# Tuning an antibody against a PC4 domain protein

The target is a transcriptional coactivator p15 (PC4) C-terminal domain-containing protein from Sphingomonadales.

Target sequence: MSGLPGFTDAPVWELARFDGRLIAGEREFRGKRFFELRLWAGEHGDKPTQKGVTLPTEQVRALADALQSYADRRDAIAPNVPA

Starting antibody Fv, numbered sequentially along each chain: VH: EVQLVESGGGLVQPGGSLRLSCAASGFTLGDYDMNWVRQAPGKGLEWVGEIRVSNDGDTTHYAESVKGRFTISRDDSKNSLYLQMNSLKTEDTAVYYCARLIFILGADGLVLHGMDPWGQGTTVTVSS VL: DIVMTQTPLSLSVTPGQPASISCKSSQSLNKGLANPGFNWVLQKPGQSPQRLIYEASKRASGVPDRFSGSGSGTDFTLKISRVEAEDVGVYYCMQFQDLITFGQGTKLEIK

Co-folded model of the target and the binder:
């Protein structure tokens, strides 16, 4: 995990898929920091694919709050939904 | 319209100094990595150096052939880029271009649109 | 430093015929970003360089659709489907994955 190009710290979240690993974390390249959700693939899992999006780091708080609110609402209305 | 205009070229003897300027219009120069690129007579393009806009402050980087002799700076109040050239050699004879590198994080994500615009160039001749 | 190697260095083409220029990098230009920090730059006679293709395959504004770029990793290609007289000049590849380096240039001439 920590061997991937440009990550400034350990990624905050990951999901294994049949076509790679979907990874969320902060990266830096040429002095620019950005937050990224992206599918990584290749023989060693170290090649970023075109499947992904970036956010400026200052936008991450707003997304986190929205996701927290969504998760709270979903948990409140059971039934249990698989992760 | 975005534009870069270089000035300050001229004839100078080996060992001399010269300062080039690059005035930007139509965009804020301090929002972008800025570069100097030169072209010796009849030769290809050679990168000289850059000033990067970084989260932890601006940094400068230079080609090995000019490191220690050339210094890049920026004056945001004049929207201008500078190249201070010291200890000039005949090998430094070239047309010098400034160019904006479009590598920024904007509202639409990470943008990697390369070098645009380029200036018209200013000629430096280092000769005895 | 990442070395950019162009082939051919000179190209003489009959108008209306296709042209193809290769650029190889000494290191992969995809190791850090999904889109390569790779451009094609054109310098027409007596003019400043101008951006032609960015992100290896995307045409800059005003570039005719007879120009196309392709490639990833270490191998990149610029194609002109039908060369016209206005296409004369020197074509450079460049990378900004690490510092910045240019290829040697390919001079395109009309036969």
């Amino acid at each position: 995990m920590s061997g991937l190009p440009g990550f400034t710290d350990a990624p905050v979240w990951e999901l294994a898929r049949f076509d790679g690993r979907l990874i969320a974390g902060e990266r830096e390249f040429r002095g620019k920091r950005f937050f990224e959700l992206r599918l990584w693939a290749g023989e060693h899992g170290d090649k970023p694919t075109q499947k992904g999006v970036t956010l400026p780091t200052e936008q991450v708080r707003a997304l986190a709050d929205a996701l927290q609110s969504y998760a709270d609402r979903r948990d409140a209305i059971a039934p249990n939904v698989p992760a | 319209e975005v534009q870069l205009v270089e000035s300050g070229g001229g004839l100078v003897q080996p060992g001399g100094s010269l300062r080039l300027s690059c005035a930007a219009s139509g965009f804020t120069l301090g929002d972008y990595d800025m570069n100097w690129v030169r072209q010796a007579p009849g030769k290809g393009l050679e990168w000289v150096g850059e000033i990067r806009v970084s989260n932890d402050g601006d940094t400068t980087h230079y080609a090995e052939s000019v490191k220690g002799r050339f210094t890049i700076s920026r004056d945001d109040s004049k929207n201008s880029l500078y190249l201070q050239m010291n200890s000039l050699k005949t090998e430094d004879t070239a047309v010098y271009y400034c160019a904006r590198l479009i590598f920024i994080l904007g509202a639409d994500g990470l943008v990697l649109h390369g070098m645009d615009p380029w200036g018209q160039g200013t000629t430096v001749t280092v000769s005895s | 430093d990442i070395v950019m190697t162009q082939t051919p260095l000179s190209l003489s083409v009959t108008p209306g015929q296709p042209a193809s220029i290769s650029c190889k990098s000494s290191q992969s230009l995809n190791k850090g970003l999904a889109n390569p920090g790779f451009n094609w730059v054109l310098q027409k006679p007596g003019q400043s360089p101008q951006r032609l293709i960015y992100e290896a395959s995307k045409r800059a504004s005003g570039v005719p659709d007879r120009f196309s770029g392709s490639g990833s990793g270490t191998d990149f290609t610029l194609k002109i489907s039908r060369v016209e007289a206005e296409d004369v000049g020197v074509y450079y590849c460049m990378q900004f994955q690490d510092l910045i380096t240019f290829g040697q240039g390919t001079k395109l001439e009309i036969k």

All structures and binding effects described here are computed predictions, not laboratory measurements.

## Around target residues R30 and Q50

Round 1 tries H:E50Q/H:F103D (H: and L: mark the antibody's heavy and light chains, and target residues have no prefix). H:E50 forms a salt bridge with R30, while H:F103 lies against F29, R30 and K32. The variant's predicted affinity is far lower than that of the parent, meaning the best design so far, which stays in place until a variant beats it. No reliable bound structure emerges. Removing a charge partner and replacing an aromatic ring with an acid could each be responsible.

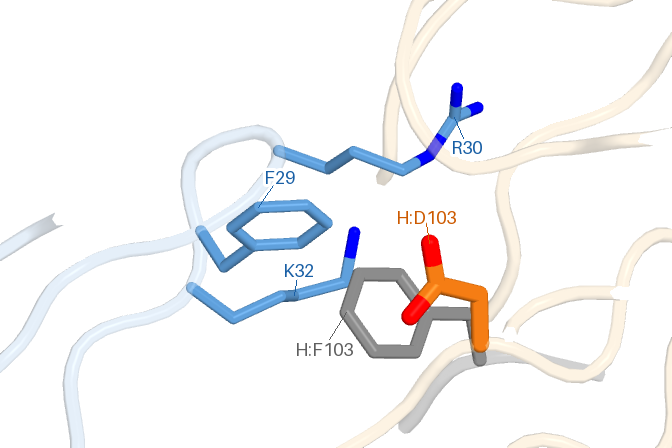
H:F103D laid onto the parent's pose near F29, R30 and K32, with the old side chain gray, the new one orange and target residues blue. In every panel, a dashed line is a polar contact in that particular model; the discussion ignores those that don't recur across predictions.

Round 2 makes the change L:A34D. The alanine nestles against R38, P48 and Q50, and its backbone hydrogen bonds to Q50. The prediction is a large loss of binding, and the antibody can no longer be placed with confidence. Although R38 offers a positive charge, this snug site probably cannot repay the cost of stripping water from a carboxylate.

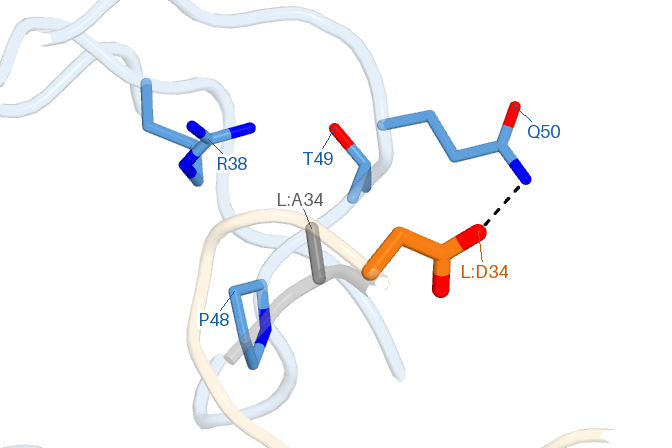
L:A34D beside target residues R38, P48, T49 and Q50.

Round 3 tests H:S54T, in the CDR-H2 loop, where the serine rests on G31. With threonine, modelled binding comes out stronger than for the parent, so the change is carried forward. The contact is still with G31. The branched side chain may fit more closely or steady the loop, but the contacts alone do not explain the gain.

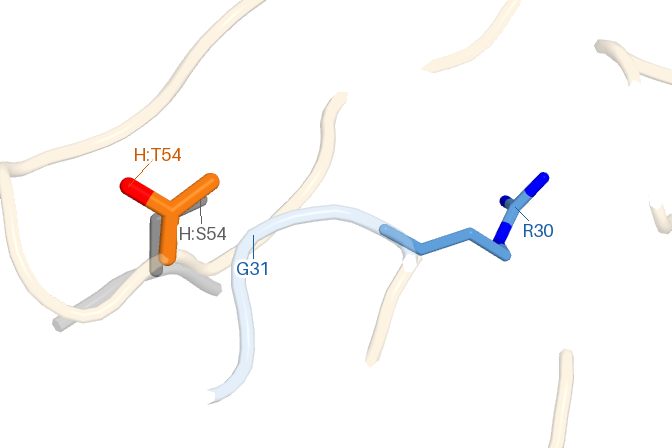
H:S54T beside target residues R30 and G31.

Round 4 combines H:L105N/L:L99Q. H:L105 sits against F34 and P56, whereas L:L99 only grazes R30. Should the pair be adopted, the target is expected to be held about as tightly, so the parent stays. H:N105 keeps the leucine's neighbours and adds a hydrogen bond to the R33 backbone, H:L110 settles against T54, and L:Q99 remains peripheral. The new polar contact may offset some lost hydrophobic burial.

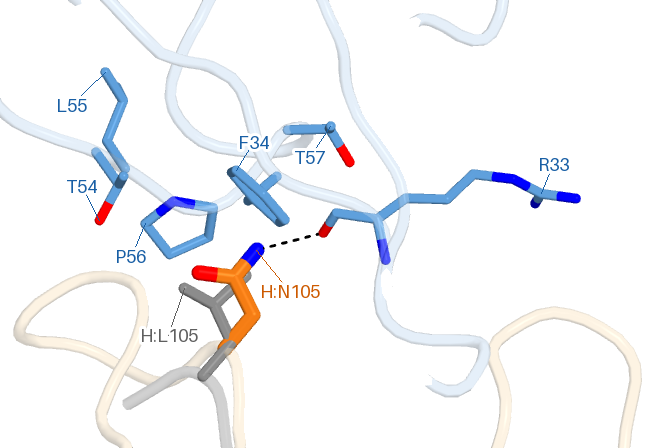
H:L105N among target residues including R33, F34, T54 and P56.

## The basic stretch from R30 to R33

Round 5 brings in H:D33W/H:D56E. Both aspartates form salt bridges, H:D33 with R30 and H:D56 with R33. Introduced into the binder, the pair severely compromises predicted affinity. The tryptophan leans on R30 and K32 but cannot balance their charge, and H:E56 pairs with K32 instead of R33. Some contacts appear elsewhere, yet H:T54 and H:N55 both let go of G31. One reading is that the bulky ring pushes the target's turn out of register with CDR-H2.

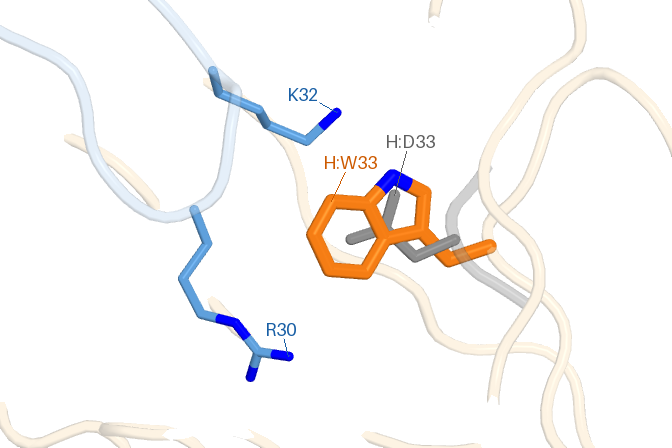
H:D33W beside target residues R30 and K32.

Round 6 turns to H:N55Y. This asparagine makes a backbone-to-backbone hydrogen bond with G31, bonds to the backbone of R33 and lies against that residue. Computed affinity is far lower than the parent's, with no trustworthy arrangement of the complex. A short amide is well suited to pairing with exposed backbone, and tyrosine is probably too large to do so from the same spot.

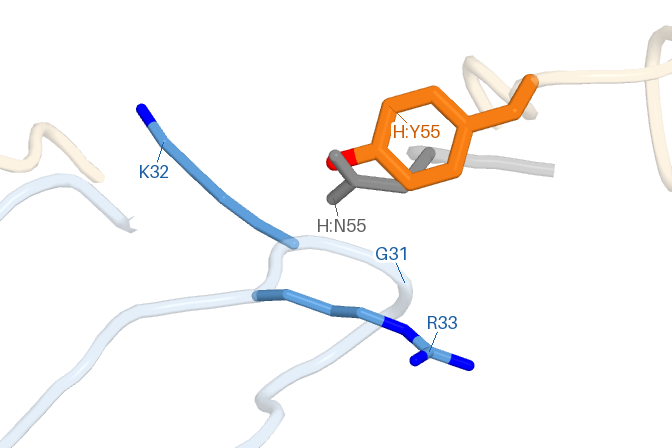
H:N55Y beside target residues G31, K32 and R33.

Round 7 tries H:R52S, replacing an arginine that presses against R30 even though both are positively charged. The predicted call is reduced binding. Serine hardly reaches R30, and a new hydrogen bond from the L:L99 backbone to R30 does not make up the difference. Arginines can stack through their flat guanidinium groups, so the packing here may be worth more than the repulsion costs.

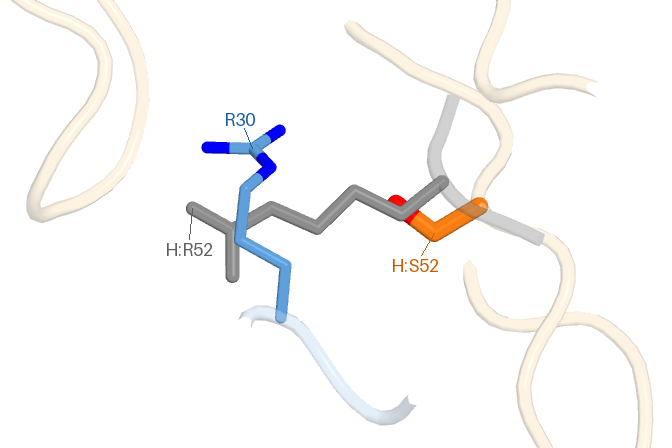
H:R52S beside target residue R30.

Round 8 pairs H:L101E/L:A34N. In the parent, H:L101 touches R30, and L:A34 contacts Q50 through packing and a backbone hydrogen bond. With these changes, modelled binding comes out weaker. H:E101 gains a salt bridge to R30 as H:D33 loses its own, and L:N34 keeps its hold on Q50 as L:N35 loses its hydrogen bond there. Both new side chains may simply displace existing interactions, though their effects cannot be separated.

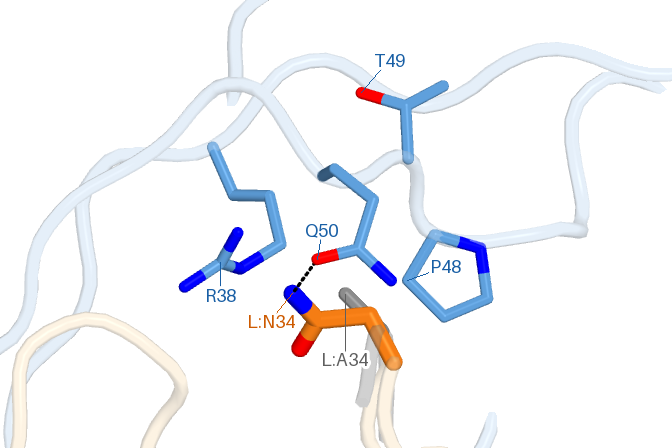
L:A34N beside target residues R38, P48, T49 and Q50.

Round 9 applies H:E50D/H:D56G to acids that pair with R30 and R33, respectively. Were these adopted, the target would be held more weakly, according to the prediction. The shorter H:D50 still reaches R30, but H:G56 makes no lasting contact, and the L:A34 backbone loses its bond to Q50. The missing R33 salt bridge is a likely cause, perhaps compounded by glycine's flexibility.

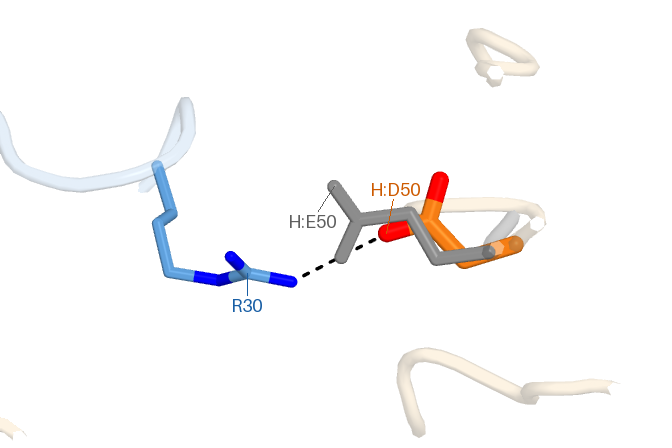
H:E50D beside target residue R30.

## The light-chain rim and the R30 site

Round 10 tests L:N30Q, at a CDR-L1 position with no persistent target contact. In the binder, this change leaves predicted affinity roughly conserved, and it is not kept. The longer glutamine just brushes P48 and Q50, presumably too lightly to matter.

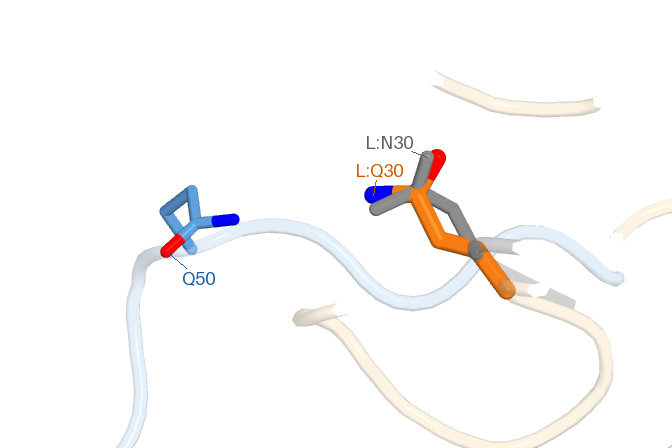
L:N30Q beside target residue Q50.

Round 11 makes the change H:R52K, swapping the arginine that lies against R30 for another positive residue. The variant's computed affinity is far below the parent's, and no dependable binding mode is found. Lysine may retain the repulsion while losing the flat stacking surface, which would explain why it fares even worse than uncharged serine.

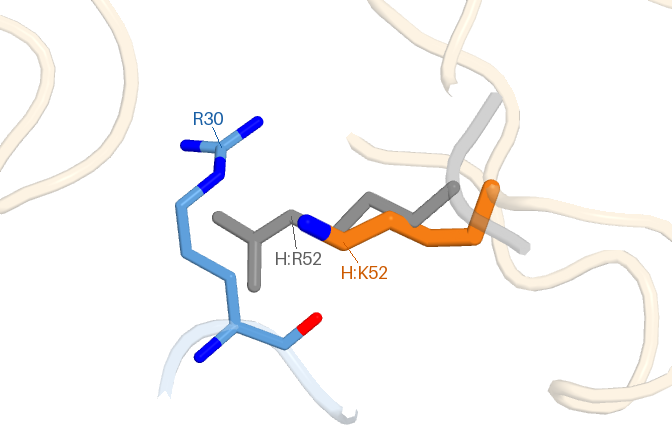
H:R52K laid onto the parent's pose, beside target residue R30.

Round 12 introduces H:D33Y/H:D56F, putting aromatic rings in place of the salt bridges to R30 and R33. The prediction is sharply reduced binding, with the antibody's placement left uncertain. Rings can lie against arginine, but they do not neutralize it, and this basic stretch appears to prefer acidic partners.

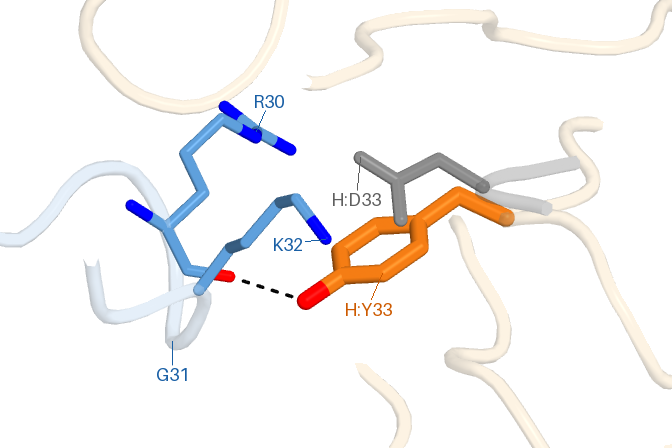
H:D33Y beside target residues R30, G31 and K32.

## The strands at R38 and T54, and the flanking loops

Round 13 combines H:D56E/H:D108T. H:D56 pairs with R33, while H:D108, in CDR-H3, has no stable partner on the target. With both changes, predicted binding comes out stronger, and this variant becomes the parent. H:E56 keeps the R33 salt bridge, and the backbone of H:T108 hydrogen bonds to R38. Threonine may favour a loop shape that presents this backbone, or glutamate may reach R33 more comfortably. Since H:D56E is acceptable here, the tryptophan looks the likelier culprit in round 5.

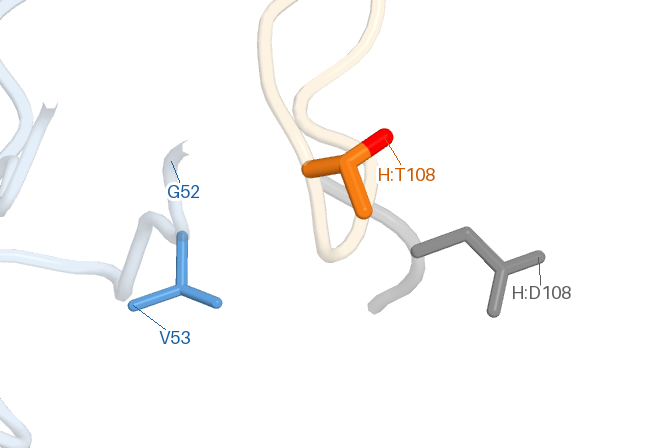
H:D108T near target residues G52 and V53, with the previous binder laid onto the new pose.

Round 14 tries H:R52H/L:N35S. H:R52 lies against R30, and L:N35 hydrogen bonds to Q50. Should these be adopted, the target is expected to be held far more weakly. The serine preserves the Q50 bond, but the histidine scarcely meets R30. H:T54 and H:N55 lose their contacts with G31, H:N55 loses its bond to the R33 backbone, and H:D33 and H:E56 pick up K32. This rearrangement suggests that H:R52 helps hold CDR-H2 in position.

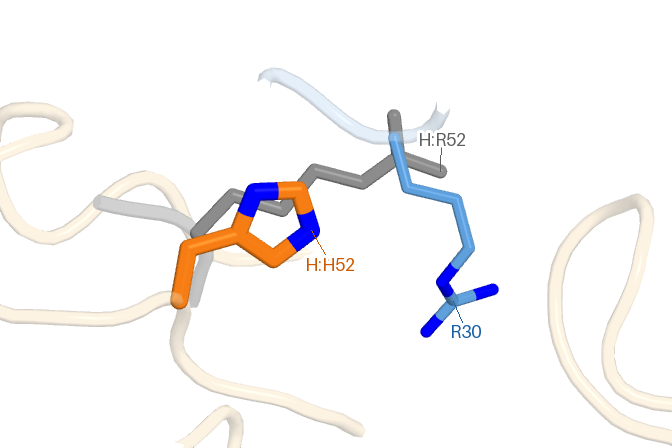
H:R52H beside target residue R30.

Round 15 tests H:A107M/L:N30M. H:A107 pairs backbone to backbone with T54, and L:N30 only skims P48 in the current parent. Once introduced, the methionines lower the modelled affinity. The T54 bond survives, and L:M30 finds no regular partner. So little changes in the contacts that they offer no clear explanation.

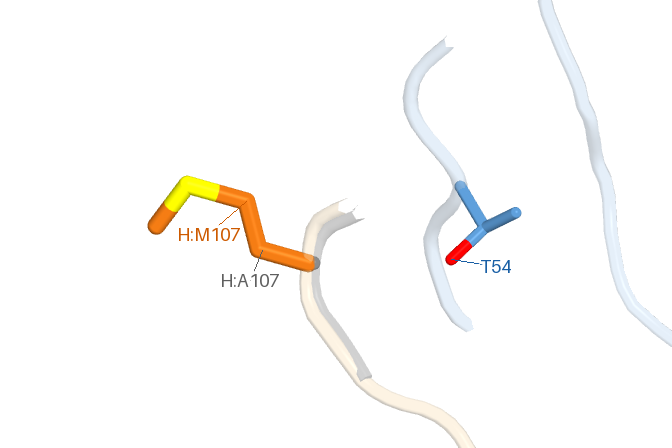
H:A107M beside target residue T54.

Round 16 applies H:D33N/H:L105I. H:D33 forms its salt bridge with R30, and H:L105 covers F34, T54 and P56. Predicted affinity is far lower than the parent's, and there is no convincing complex to inspect. Asparagine has nearly the shape of aspartate without the charge, and position H:105 accepted a larger chemical change in round 4. That points to the lost charge, although isoleucine's branching could also interfere.

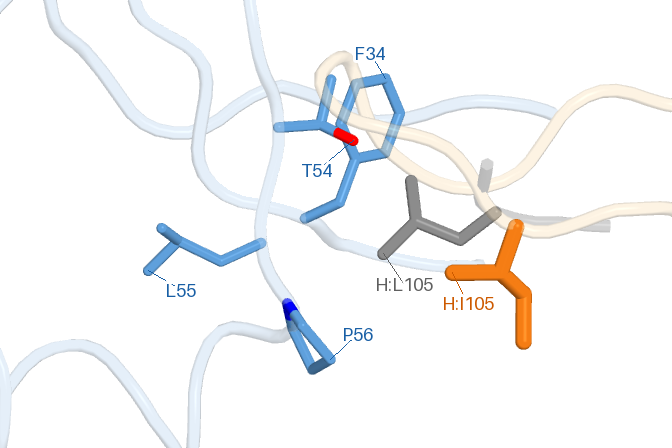
H:L105I laid onto the parent's pose, beside target residues F34, T54, L55 and P56.

Round 17 makes the CDR-H3 changes H:F103I/H:A107I. The phenylalanine contacts F29, R30 and K32, and the alanine bonds to the T54 backbone. The predicted call is little effect on binding, so the parent is retained. H:I103 keeps F29 and K32, but neither it nor H:L101 now rests on R30. Added polar contacts, from H:I107 to T54 and from H:D33 and H:V53 to K32, may balance that loss.

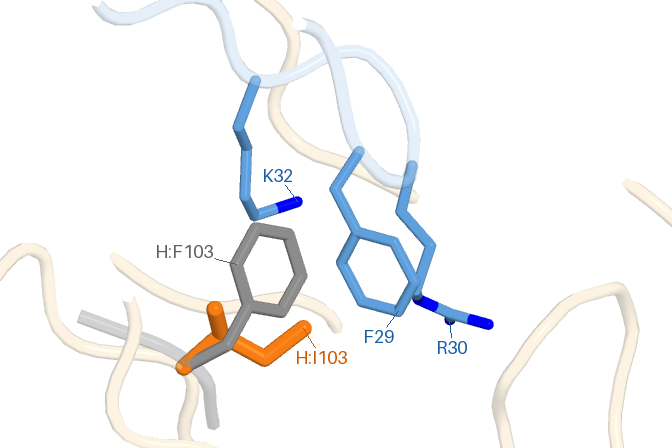
H:F103I beside target residues F29, R30 and K32.

Round 18 pairs H:D33E/L:A34P. H:D33 is bridged to R30, while L:A34 touches Q50 and bonds to it through its backbone. With this pair, computed binding comes out stronger than for the parent, and both changes are kept. H:E33 maintains the salt bridge, and L:P34 fits against R38, P48 and Q50 with the backbone bond intact. H:V53 engages K32, and the L:L99 backbone takes over from L:D98 in bonding to R30. Proline may fill its site and stiffen CDR-L1, while glutamate adds reach, but neither can be credited alone.

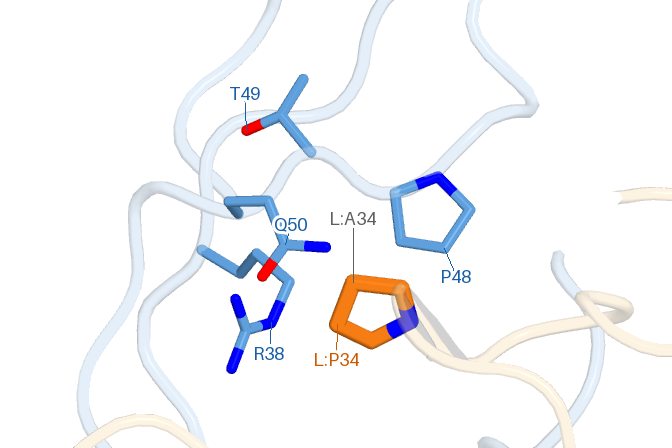
L:A34P beside target residues R38, P48, T49 and Q50.

## The interface as a whole

The best design overall is the round 18 variant, which carries H:D33E/H:S54T/H:D56E/H:D108T/L:A34P. It is predicted to bind far better than the start, and its interface is modelled with confidence.

Final sequence: VH: EVQLVESGGGLVQPGGSLRLSCAASGFTLGDYEMNWVRQAPGKGLEWVGEIRVTNEGDTTHYAESVKGRFTISRDDSKNSLYLQMNSLKTEDTAVYYCARLIFILGATGLVLHGMDPWGQGTTVTVSS VL: DIVMTQTPLSLSVTPGQPASISCKSSQSLNKGLPNPGFNWVLQKPGQSPQRLIYEASKRASGVPDRFSGSGSGTDFTLKISRVEAEDVGVYYCMQFQDLITFGQGTKLEIK

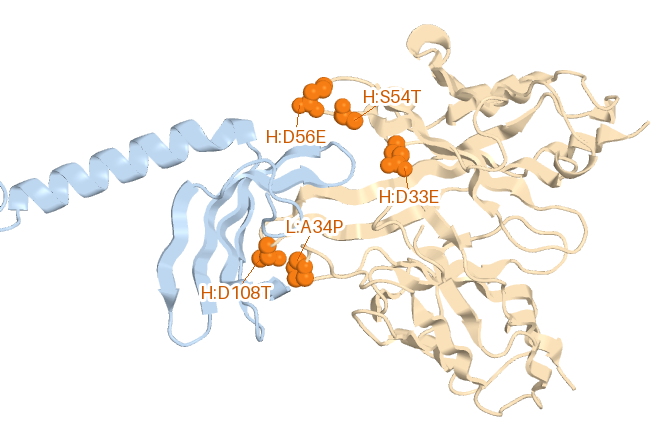
The final complex, with the target pale blue, the binder pale orange and side chains that differ from the start as orange spheres.

Above all, the predictions favour acids facing the target's basic stretch: H:33 and H:50 for R30, and H:56 for R33, all glutamate in the best design. Beside them, they favour arginine at H:52 despite its charge, threonine at H:54 against G31, and asparagine at H:55 to pair with the target's backbone.

CDR-H3 supplies hydrophobic cover for F29, F34 and P56, along with backbone hydrogen bonds to T54 and R38. There seems to be some latitude here, since variants with isoleucine at H:103 or asparagine at H:105 hold their ground. In the light chain, the predictions favour a compact, nonpolar residue such as proline at L:34, with L:N35 bonding to Q50 next door.

The changes to avoid are replacing H:R52, putting a bulky ring at H:55 and placing an acid at L:34. Removing the charge at H:33, H:50 or H:56 also looks costly, although each was tried only alongside another change.